# Side-chain changes in a minibinder against *Bradyrhizobium* ribonuclease H

The chosen site on *Bradyrhizobium* ribonuclease H poses a mixed chemical problem: an exposed strand edge and nonpolar side chains lie among arginines and lysines. A binder has to accommodate backbone hydrogen bonding, hydrophobic packing and charge together. All structures and binding effects described here come from prediction, not laboratory measurement.

Target sequence: MAALEATRQRLTSSTNVIVHCDGACQSNPGGPGGWGAVIDCPIAGRVKLFGSARRTTNNRMELQAAIIAIAVLPRLCNVRVVSDSRYVVNGASTFAESRRKKMRRGKEIPNSDLWERLDQEQNRRFVTFEWVKGHNGHPENEMADKLASRGLREAAQLDRLLA

Starting binder, 72 residues: ETAREAMEDFARQFRRARSSSSDDASEVLRRFLEAFRRFFGIGVELDDDDDDDDEDLIELLLNLAETQDPQE

Folding the sequences together gives this model.
């Protein structure tokens, strides 16, 4: 507890964190996929995260990357999330209030499980979302793409072993 | 709670190993990351010159463990 508290203190005061996210899916929808996130934190340096899903979609992998990258950070951090997914960026910013209203009213929306998770984690930090064009020569976006590709390859390999 | 307790135990081991041997600390970190991936399905890719921030990395991952449901 004491070490976690000390890390929170170092991260919450005027800390600006930049996150680059990407997702990939081999057979969209319904095939294996991966997600990746590059987190640039002034205190912890660069943190590279990735994961896999056996049956998923591009949009789910893009959301998962953003969710985990935010969730790993202590509360009250200032976080700029950079994504090449219009789906994620618009759903988390431009359309966020409309989406949340539909969810509160019990209307069915795609990926509501992940949107609920994103809303929970976002509400505990100061998060902004920025869209960038994918595959445009930005090193951090390329790193996130490679992490997502690694997650995808590992999911696809597991699929073959279990088939 | 069992997954979180296991990860905290690894973190304590890392701190002890760091005070005695950088090779021991690196091995404990590797075991931490392997367990973290097994419990939560989240992998961490390390950089080549990554000694400086390993304790901070562990603390961030412990923070994540507070809100993530373990995988089977």
């Amino acid at each position: 507890m004491a070490a976690l508290e000390a890390t929170r203190q170092r991260l919450t005061s005027s800390t600006n964190v930049i996150v680059h996210c990407d997702g990939a899916c081999q057979s969209n929808p319904g095939g294996p996929g991966g997600w990746g996130a590059v987190i640039d934190c002034p205190i912890a340096g660069r943190v590279k995260l990735f994961g896999s899903a056996r049956r998923t979609t591009n949009n789910r992998m893009e959301l998962q990357a953003a969710i985990i990258a935010i969730a790993v950070l202590p509360r009250l951090c200032n976080v700029r999330v950079v994504s090449d997914s219009r789906y994620v960026v618009n759903g988390a910013s431009t359309f966020a209030e409309s989406r949340r209203k539909k969810m509160r009213r019990g209307k069915e929306i795609p990926n509501s499980d992940l949107w609920e998770r994103l809303d929970q984690e976002q509400n505990r930090r100061f998060v902004t979302f920025e869209w960038v064009k994918g595959h445009n020569g930005h090193p951090e976006n390329e790193m996130a793409d490679k992490l997502a590709s690694r997650g995808l390859r590992e999911a696809a390999q597991l699929d073959r072993l279990l088939a | 709670e069992t997954a979180r307790e296991a990860m905290e135990d690894f973190a304590r081991q890392f701190r002890r190993a760091r005070s005695s041997s950088s090779d021991d600390a690196s091995e404990v970190l590797r075991r931490f990351l392997e367990a973290f991936r097994r419990f939560f399905g989240i992998g961490v890719e390390l950089d080549d010159d990554d000694d400086d921030d390993d304790e901070d990395l562990i603390e961030l991952l412990l923070n994540l463990a507070e809100t993530q449901d373990p995988q089977e």

In the starting model, the binder's short strand pairs with the target through binder G43 and E45. Binder helix 3 runs across a neighbouring, largely nonpolar surface, and helix 2 contributes R37. Each variant is built on the best design so far, and changes always refer to the binder.

## Helix 3 and the paired strand

The first variant combines D51→A, D56→N, L60→M and N63→G in helix 3, and is predicted to leave binding about the same. N56 replaces a salt bridge to target R10 with hydrogen bonds to R10 and the I43 backbone, while M60 packs on target V72 instead of P74. G63 gives up hydrogen bonds to the target's V72 and L73 backbone, and position 51 has no steady contact. Gains and losses may cancel, and the starting design stays.

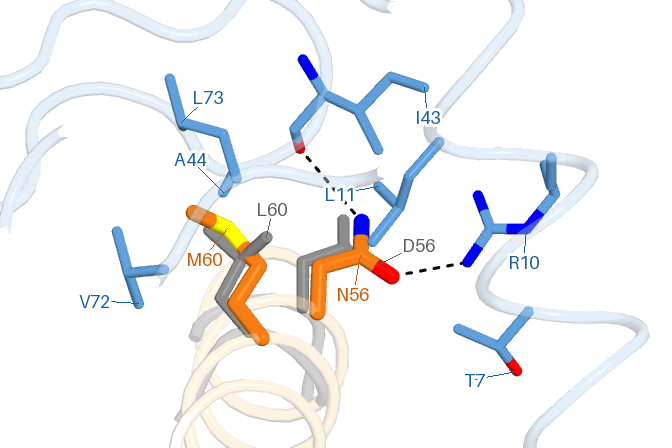
D56→N and L60→M near target R10, I43, A44 and V72, with old side chains gray, new ones orange and target residues blue. Dashes in these pictures mark polar contacts in a single prediction; the text counts only contacts that most of the models share.

With E45→H in the strand and E59→Y in helix 3, predicted binding suffers. H45 keeps the backbone pairing with target K48 but loses the salt bridge to R150 and the packing on L147. Y59 spreads over target L4, T7, R8, L11 and P74, so added packing apparently fails to offset the lost charge pair.

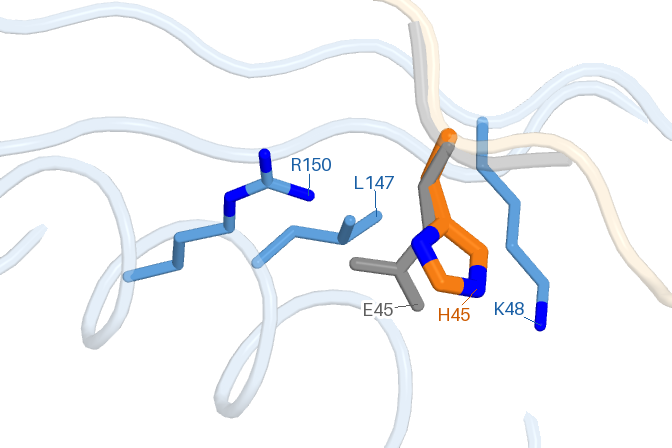
E45→H beside target K48, L147 and R150.

Relative to the starting design, A3→P, D47→E, D53→T and D56→N together raise predicted affinity. In the loop after the strand, the longer E47 keeps the salt bridge to target K48 and also packs on R46. In helix 3, T53 still rests on target A44, and the N56 amide again bonds to R10 and the I43 backbone. P3, in helix 1, has no steady contact. No change can take sole credit, and all four are carried forward.

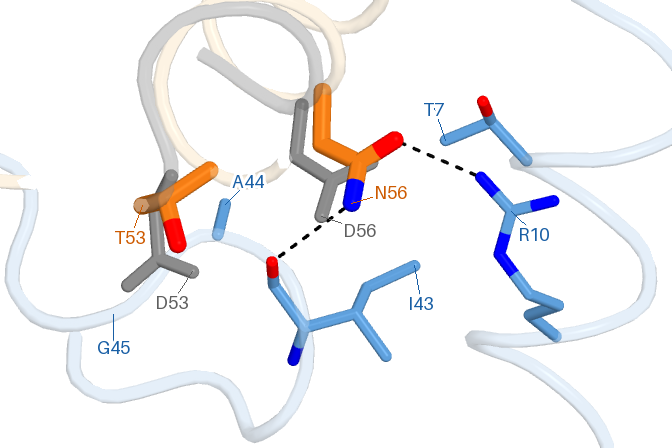
D56→N and D53→T near target R10, I43 and A44.

## The loops and the strand edge

A variant with the loop changes D49→T and D69→P is predicted to perform better than the best design so far. T49 has no steady contact and P69 only grazes target R117, so the contacts do not explain the gain. Both changes are kept, and this design becomes the reference.

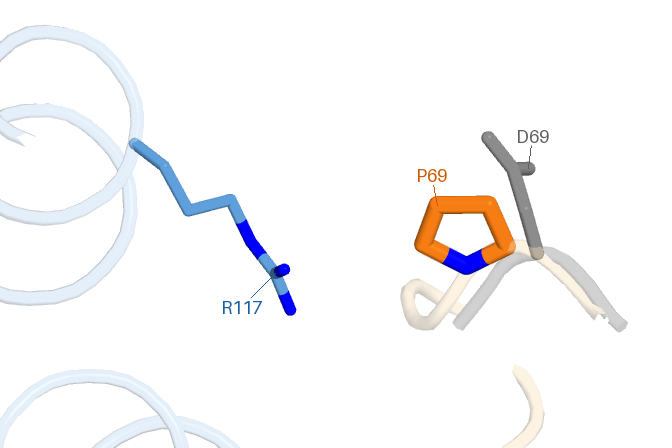
D69→P near target R117.

For G43→M and E45→W in the strand, with L60→I and T67→E in helix 3, the predicted verdict is much worse. The backbone pairing survives, and M43 adds packing on target F50 and G51, but W45 cannot form the salt bridge to R150. I60 moves from target L11 and P74 to A44 and V72. E67 pairs with target R75, R124 and R125 but sits near the like-charged E121. Binder R37 also loses its packing on target F50, perhaps crowded by M43.

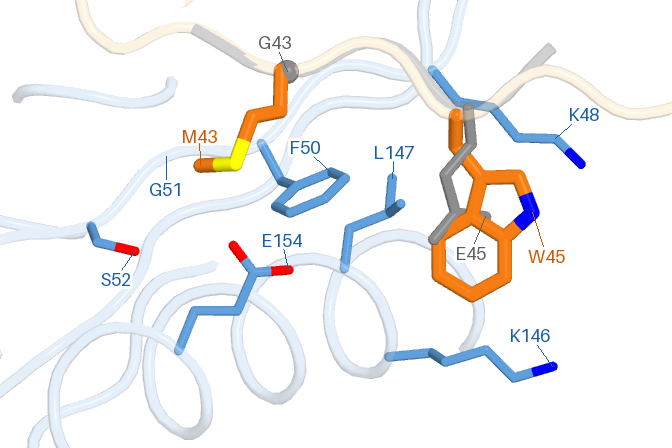
E45→W and G43→M near target K48, F50, G51 and L147.

Carrying L46→P, just after the strand, and L60→M, the binder is about unchanged in predicted binding. Position 46 has no steady contact either way. M60 trades target L11 and P74 for V72, suggesting that this nonpolar surface accepts a flexible side chain of similar size. Neither change is kept.

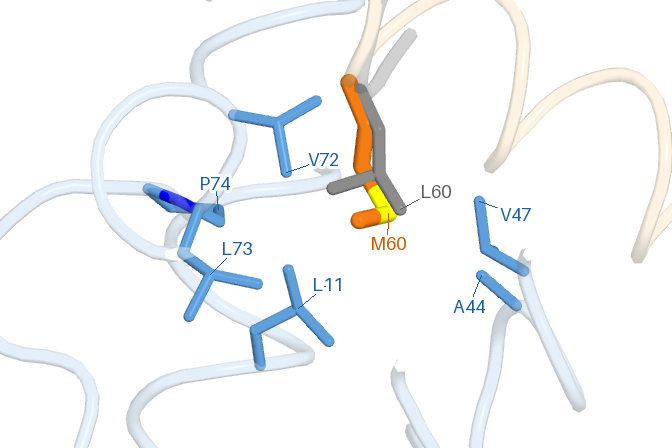
L60→M among target L11, V72 and P74.

## Helix 2 and the loops flanking the strand

The next variant joins R37→N, I42→V, N56→F and Q68→M, and is predicted to reduce binding sharply. N37 loses both target F50 and the salt bridge to E154. In the loop before the strand, the shorter V42 retains target W35 but no longer reaches L49 or I68. F56 exchanges its backbone hydrogen bond for broader packing, and M68, in the final loop, loses the hydrogen bond to target R117. The binder shifts on the target, and any of these losses could contribute.

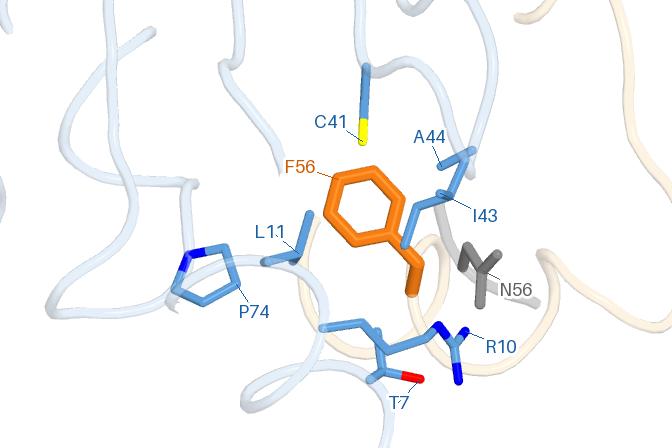
N56→F among target T7, L11, C41, A44 and P74.

With E34→R in helix 2 and L46→P, predicted binding is essentially unaffected. Neither position has a steady target contact, which probably explains why a charge reversal and a proline are tolerated. The changes are not adopted.

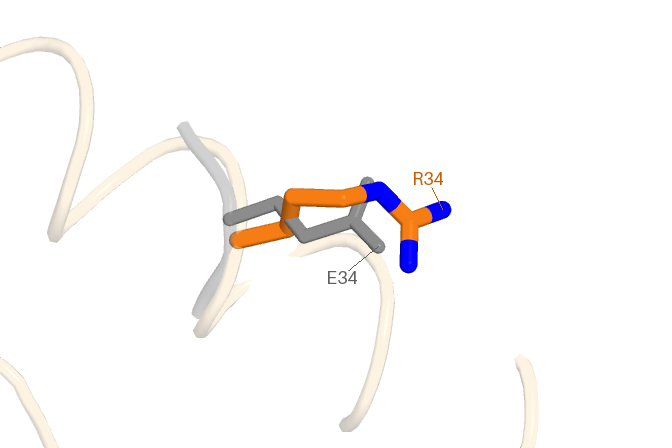
E34→R, with no target residue close enough to be drawn.

Against the best design so far, E47→A together with L61→V in helix 3 lowers predicted affinity. Alanine gives up the salt bridge to target K48 and the packing on R46 and K48. Position 61 barely meets the target with either side chain, so the lost acid is the likelier cause, although valine could also weaken the helix.

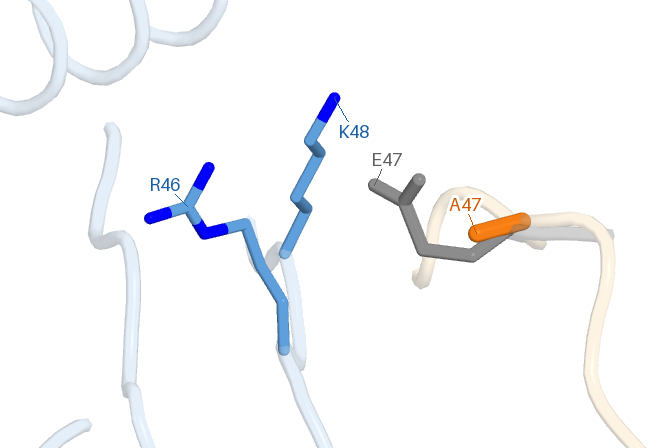
E47→A beside target R46 and K48.

The variant with R15→W, E47→W, L60→S and N63→M is predicted to perform far worse. W47 packs on target V38, R46 and K48 but forfeits the salt bridge. S60 bonds to the target's V72 backbone while leaving L11 and P74, and M63 loses the hydrogen bonds to target R8 and the V72 and L73 backbone. W15, in helix 1, reaches target L4. The new contacts appear to be poor substitutes for the old ones.

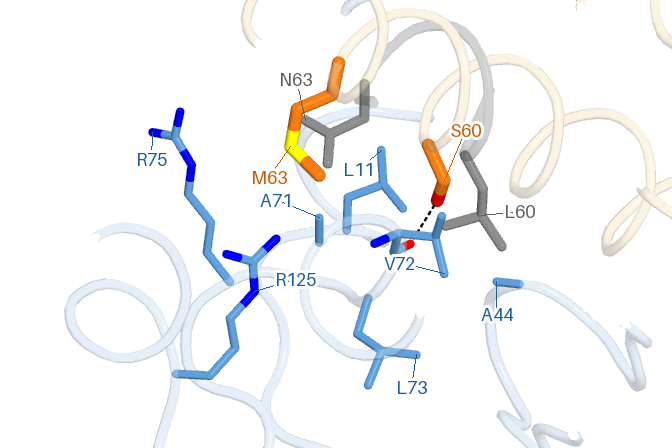
N63→M and L60→S near target L11, V72, L73 and R75.

## The strand and the far end of helix 3

For E45→K and E47→I, with L64→Q and E66→R in helix 3, the prediction is much worse. No reliable bound arrangement emerges, so only the old contacts can be read. Acids that paired with target R150, K48 and R8 become basic or neutral, and a leucine on target A71 and V72 becomes polar. Repulsion from this basic surface is a plausible cause.

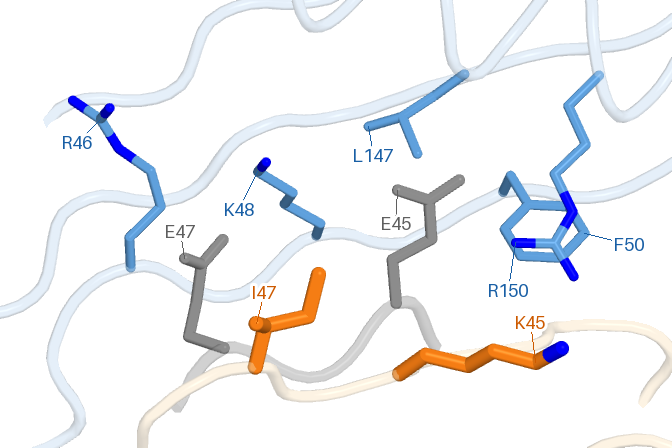
E45→K and E47→I laid onto the earlier design's pose, near target R46, K48 and R150.

Carrying E45→R, L64→I, E66→D and T67→G, the binder is severely impaired in predicted binding. Again the model cannot place it with confidence. R45 would face target R150 with a like charge, while isoleucine, aspartate and glycine all favor a helix less than the residues they replace.

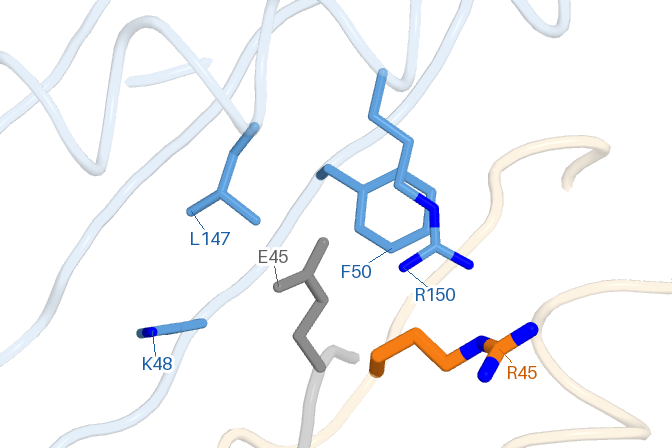
E45→R laid onto the earlier design's pose, near target K48, F50, L147 and R150.

Pairing E45→I with L60→N is predicted to reduce binding. I45 keeps the backbone pairing and packs on target F50, but loses L147 and the R150 salt bridge. N60 bonds to the target's V72 backbone instead of packing on L11 and P74. The binder shifts, and its N56 leaves target I43. Both changes plausibly mismatch their surroundings, removing charge from a basic patch and adding polarity to a nonpolar one.

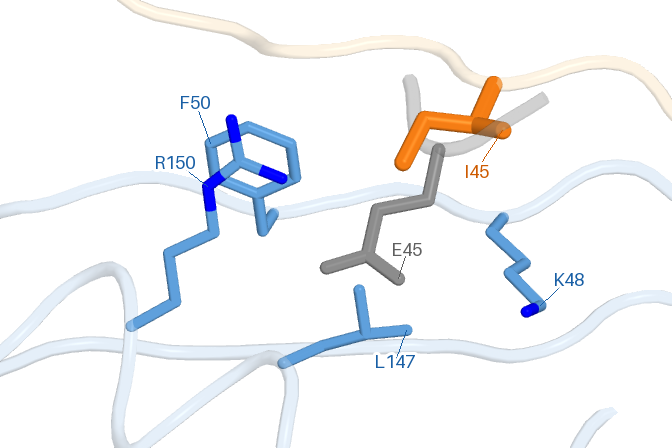
E45→I beside target K48, F50, L147 and R150.

## The outer helices and the central contacts

With R15→H, G43→K, E59→D and L60→F, predicted binding declines. K43 forms a salt bridge to target E154, while binder R37 loses both that partner and F50. As with methionine, a side chain at 43 seems to displace R37. F60 packs widely, from target L11 to V47 and L73, and D59 adds a hydrogen bond to target T7, without a net benefit. H15 has no steady contact.

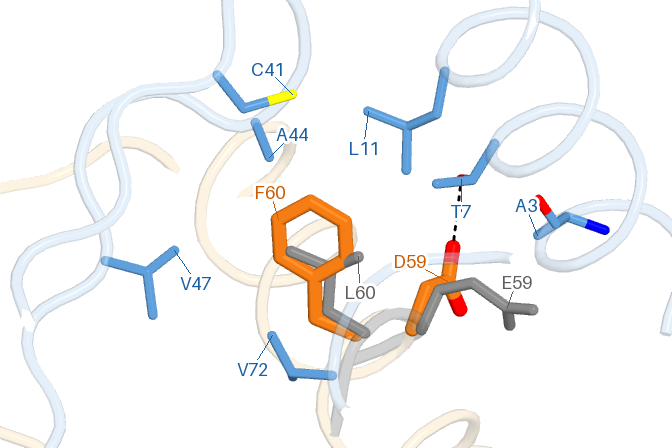
L60→F and E59→D near target T7, L11, V47 and V72.

E8→R in helix 1 and D23→E in helix 2 keep predicted affinity near baseline, and are not retained. Neither position holds a steady contact. Binder E66 loses its salt bridge to target R8 in this model, which suggests that this pair is dispensable.

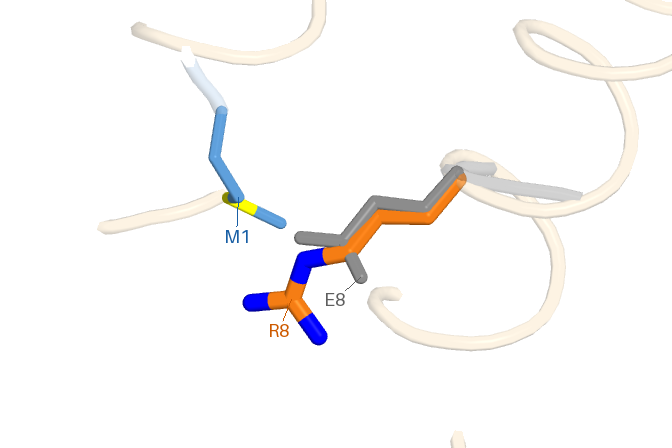
E8→R near target M1.

The variant combining E45→R, L60→I, L61→V and T67→I is predicted to perform far worse than the best design so far. It has no trustworthy placement on the target, like both earlier variants with a positive charge at 45. Repulsion from target R150 fits that pattern, although the added β-branched residues may also strain helix 3.

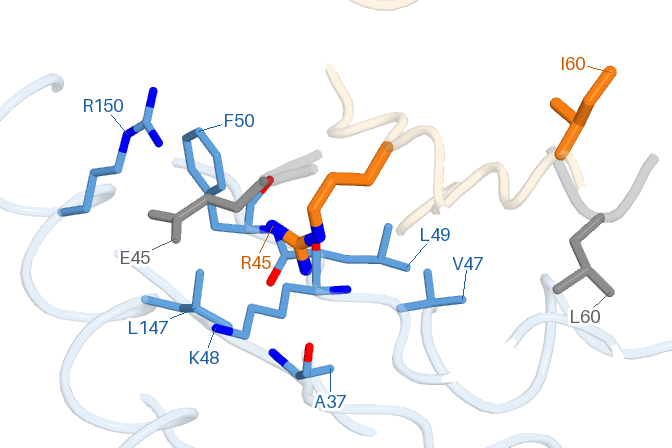
E45→R and L60→I laid onto the earlier design's pose, near target V47, K48, F50 and R150.

For E45→A, with E55→D, L57→E and E66→R in helix 3, the predicted verdict is worse. A45 holds on to target K48 but loses F50, L147 and R150. E57 only skims target V47, where leucine packed, and R66 turns a salt bridge with target R8 into a like-charge approach. D55 just brushes target T7. The cost may be shared among several positions.

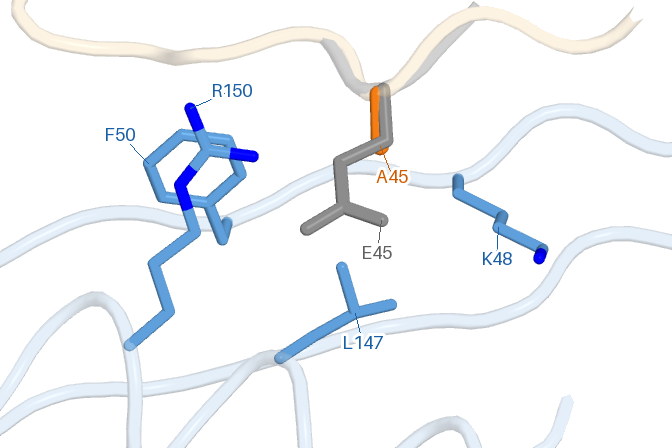
E45→A beside target K48, F50, L147 and R150.

Carrying R37→L, E47→L, L60→M and N63→D, the binder is greatly weakened in prediction. L37 leaves the interface, although neighbouring binder R38 takes over target F50 and E154. L47 loses the salt bridge to target K48, and D63 loses asparagine's hydrogen bonds, probably because a carboxylate cannot donate to backbone carbonyls. M60 packs broadly and was tolerated earlier, so the other changes are likelier causes.

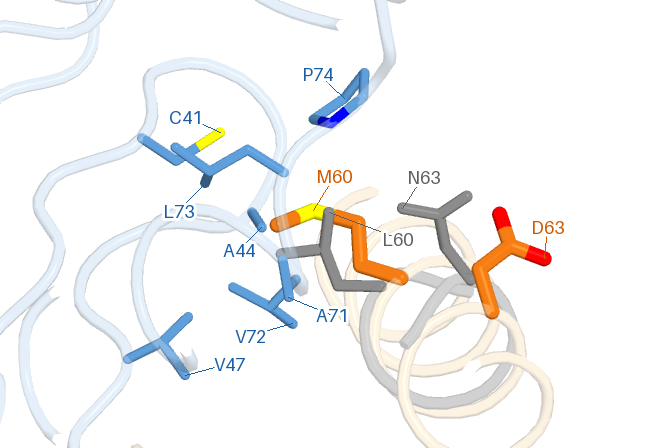
L60→M and N63→D near target A44, V72, L73 and P74.

Combining V44→I in the strand with E47→D, L61→E and L64→F is predicted to reduce binding sharply. I44 still packs on target L49, D47 keeps the K48 salt bridge but loses R46, and F64 still rests on target A71 and V72. E61 has no steady contact. The binder shifts, possibly because of the added bulk or the new charge, but the contacts do not identify a cause.

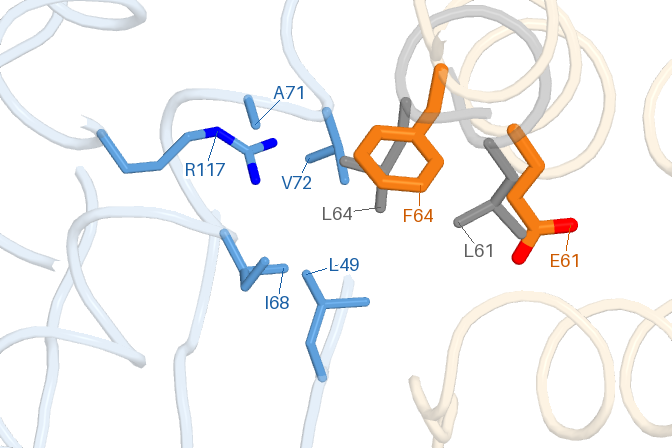
L64→F and L61→E near target L49, I68, A71 and V72.

## The assembled interface

The best design overall is the fourth variant, which carries A3→P, D47→E, D49→T, D53→T, D56→N and D69→P. It is predicted to bind better than the starting design, with a confidently modelled interface.

Final binder: ETPREAMEDFARQFRRARSSSSDDASEVLRRFLEAFRRFFGIGVELEDTDDDTDENLIELLLNLAETQPPQE

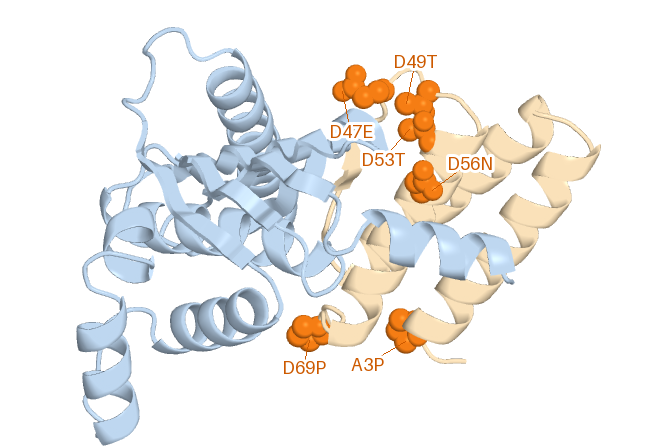
The whole final complex, with the target pale blue, the binder pale orange and the side chains that differ from the start as orange spheres.

The predictions favor a binder strand paired with target K48 and F50, with acids facing the basic residues nearby: E45 for target R150 and E47 for K48. Every variant replacing E45 fares worse, though none changes it alone. Glycine at 43 appears to leave room for binder R37 to reach target F50 and E154, while binder I42 and V44 cover target L49.

Along helix 3, the models favor medium-sized nonpolar side chains: leucine at 57 on target V47, leucine or methionine at 60 near P74 and V72, and leucine at 64 on A71 and V72. Asparagines at 56 and 63 suit the target's exposed backbone, although one variant loses N63 without a net penalty.

The predictions argue against a positive charge at 45, removal of the acid at 47, long side chains at 43 and polar residues on the packing face of helix 3. Added aromatic packing never yields a net predicted gain in these combinations, so matching charge and preserving the existing fit appear to matter more than enlarging the contact surface.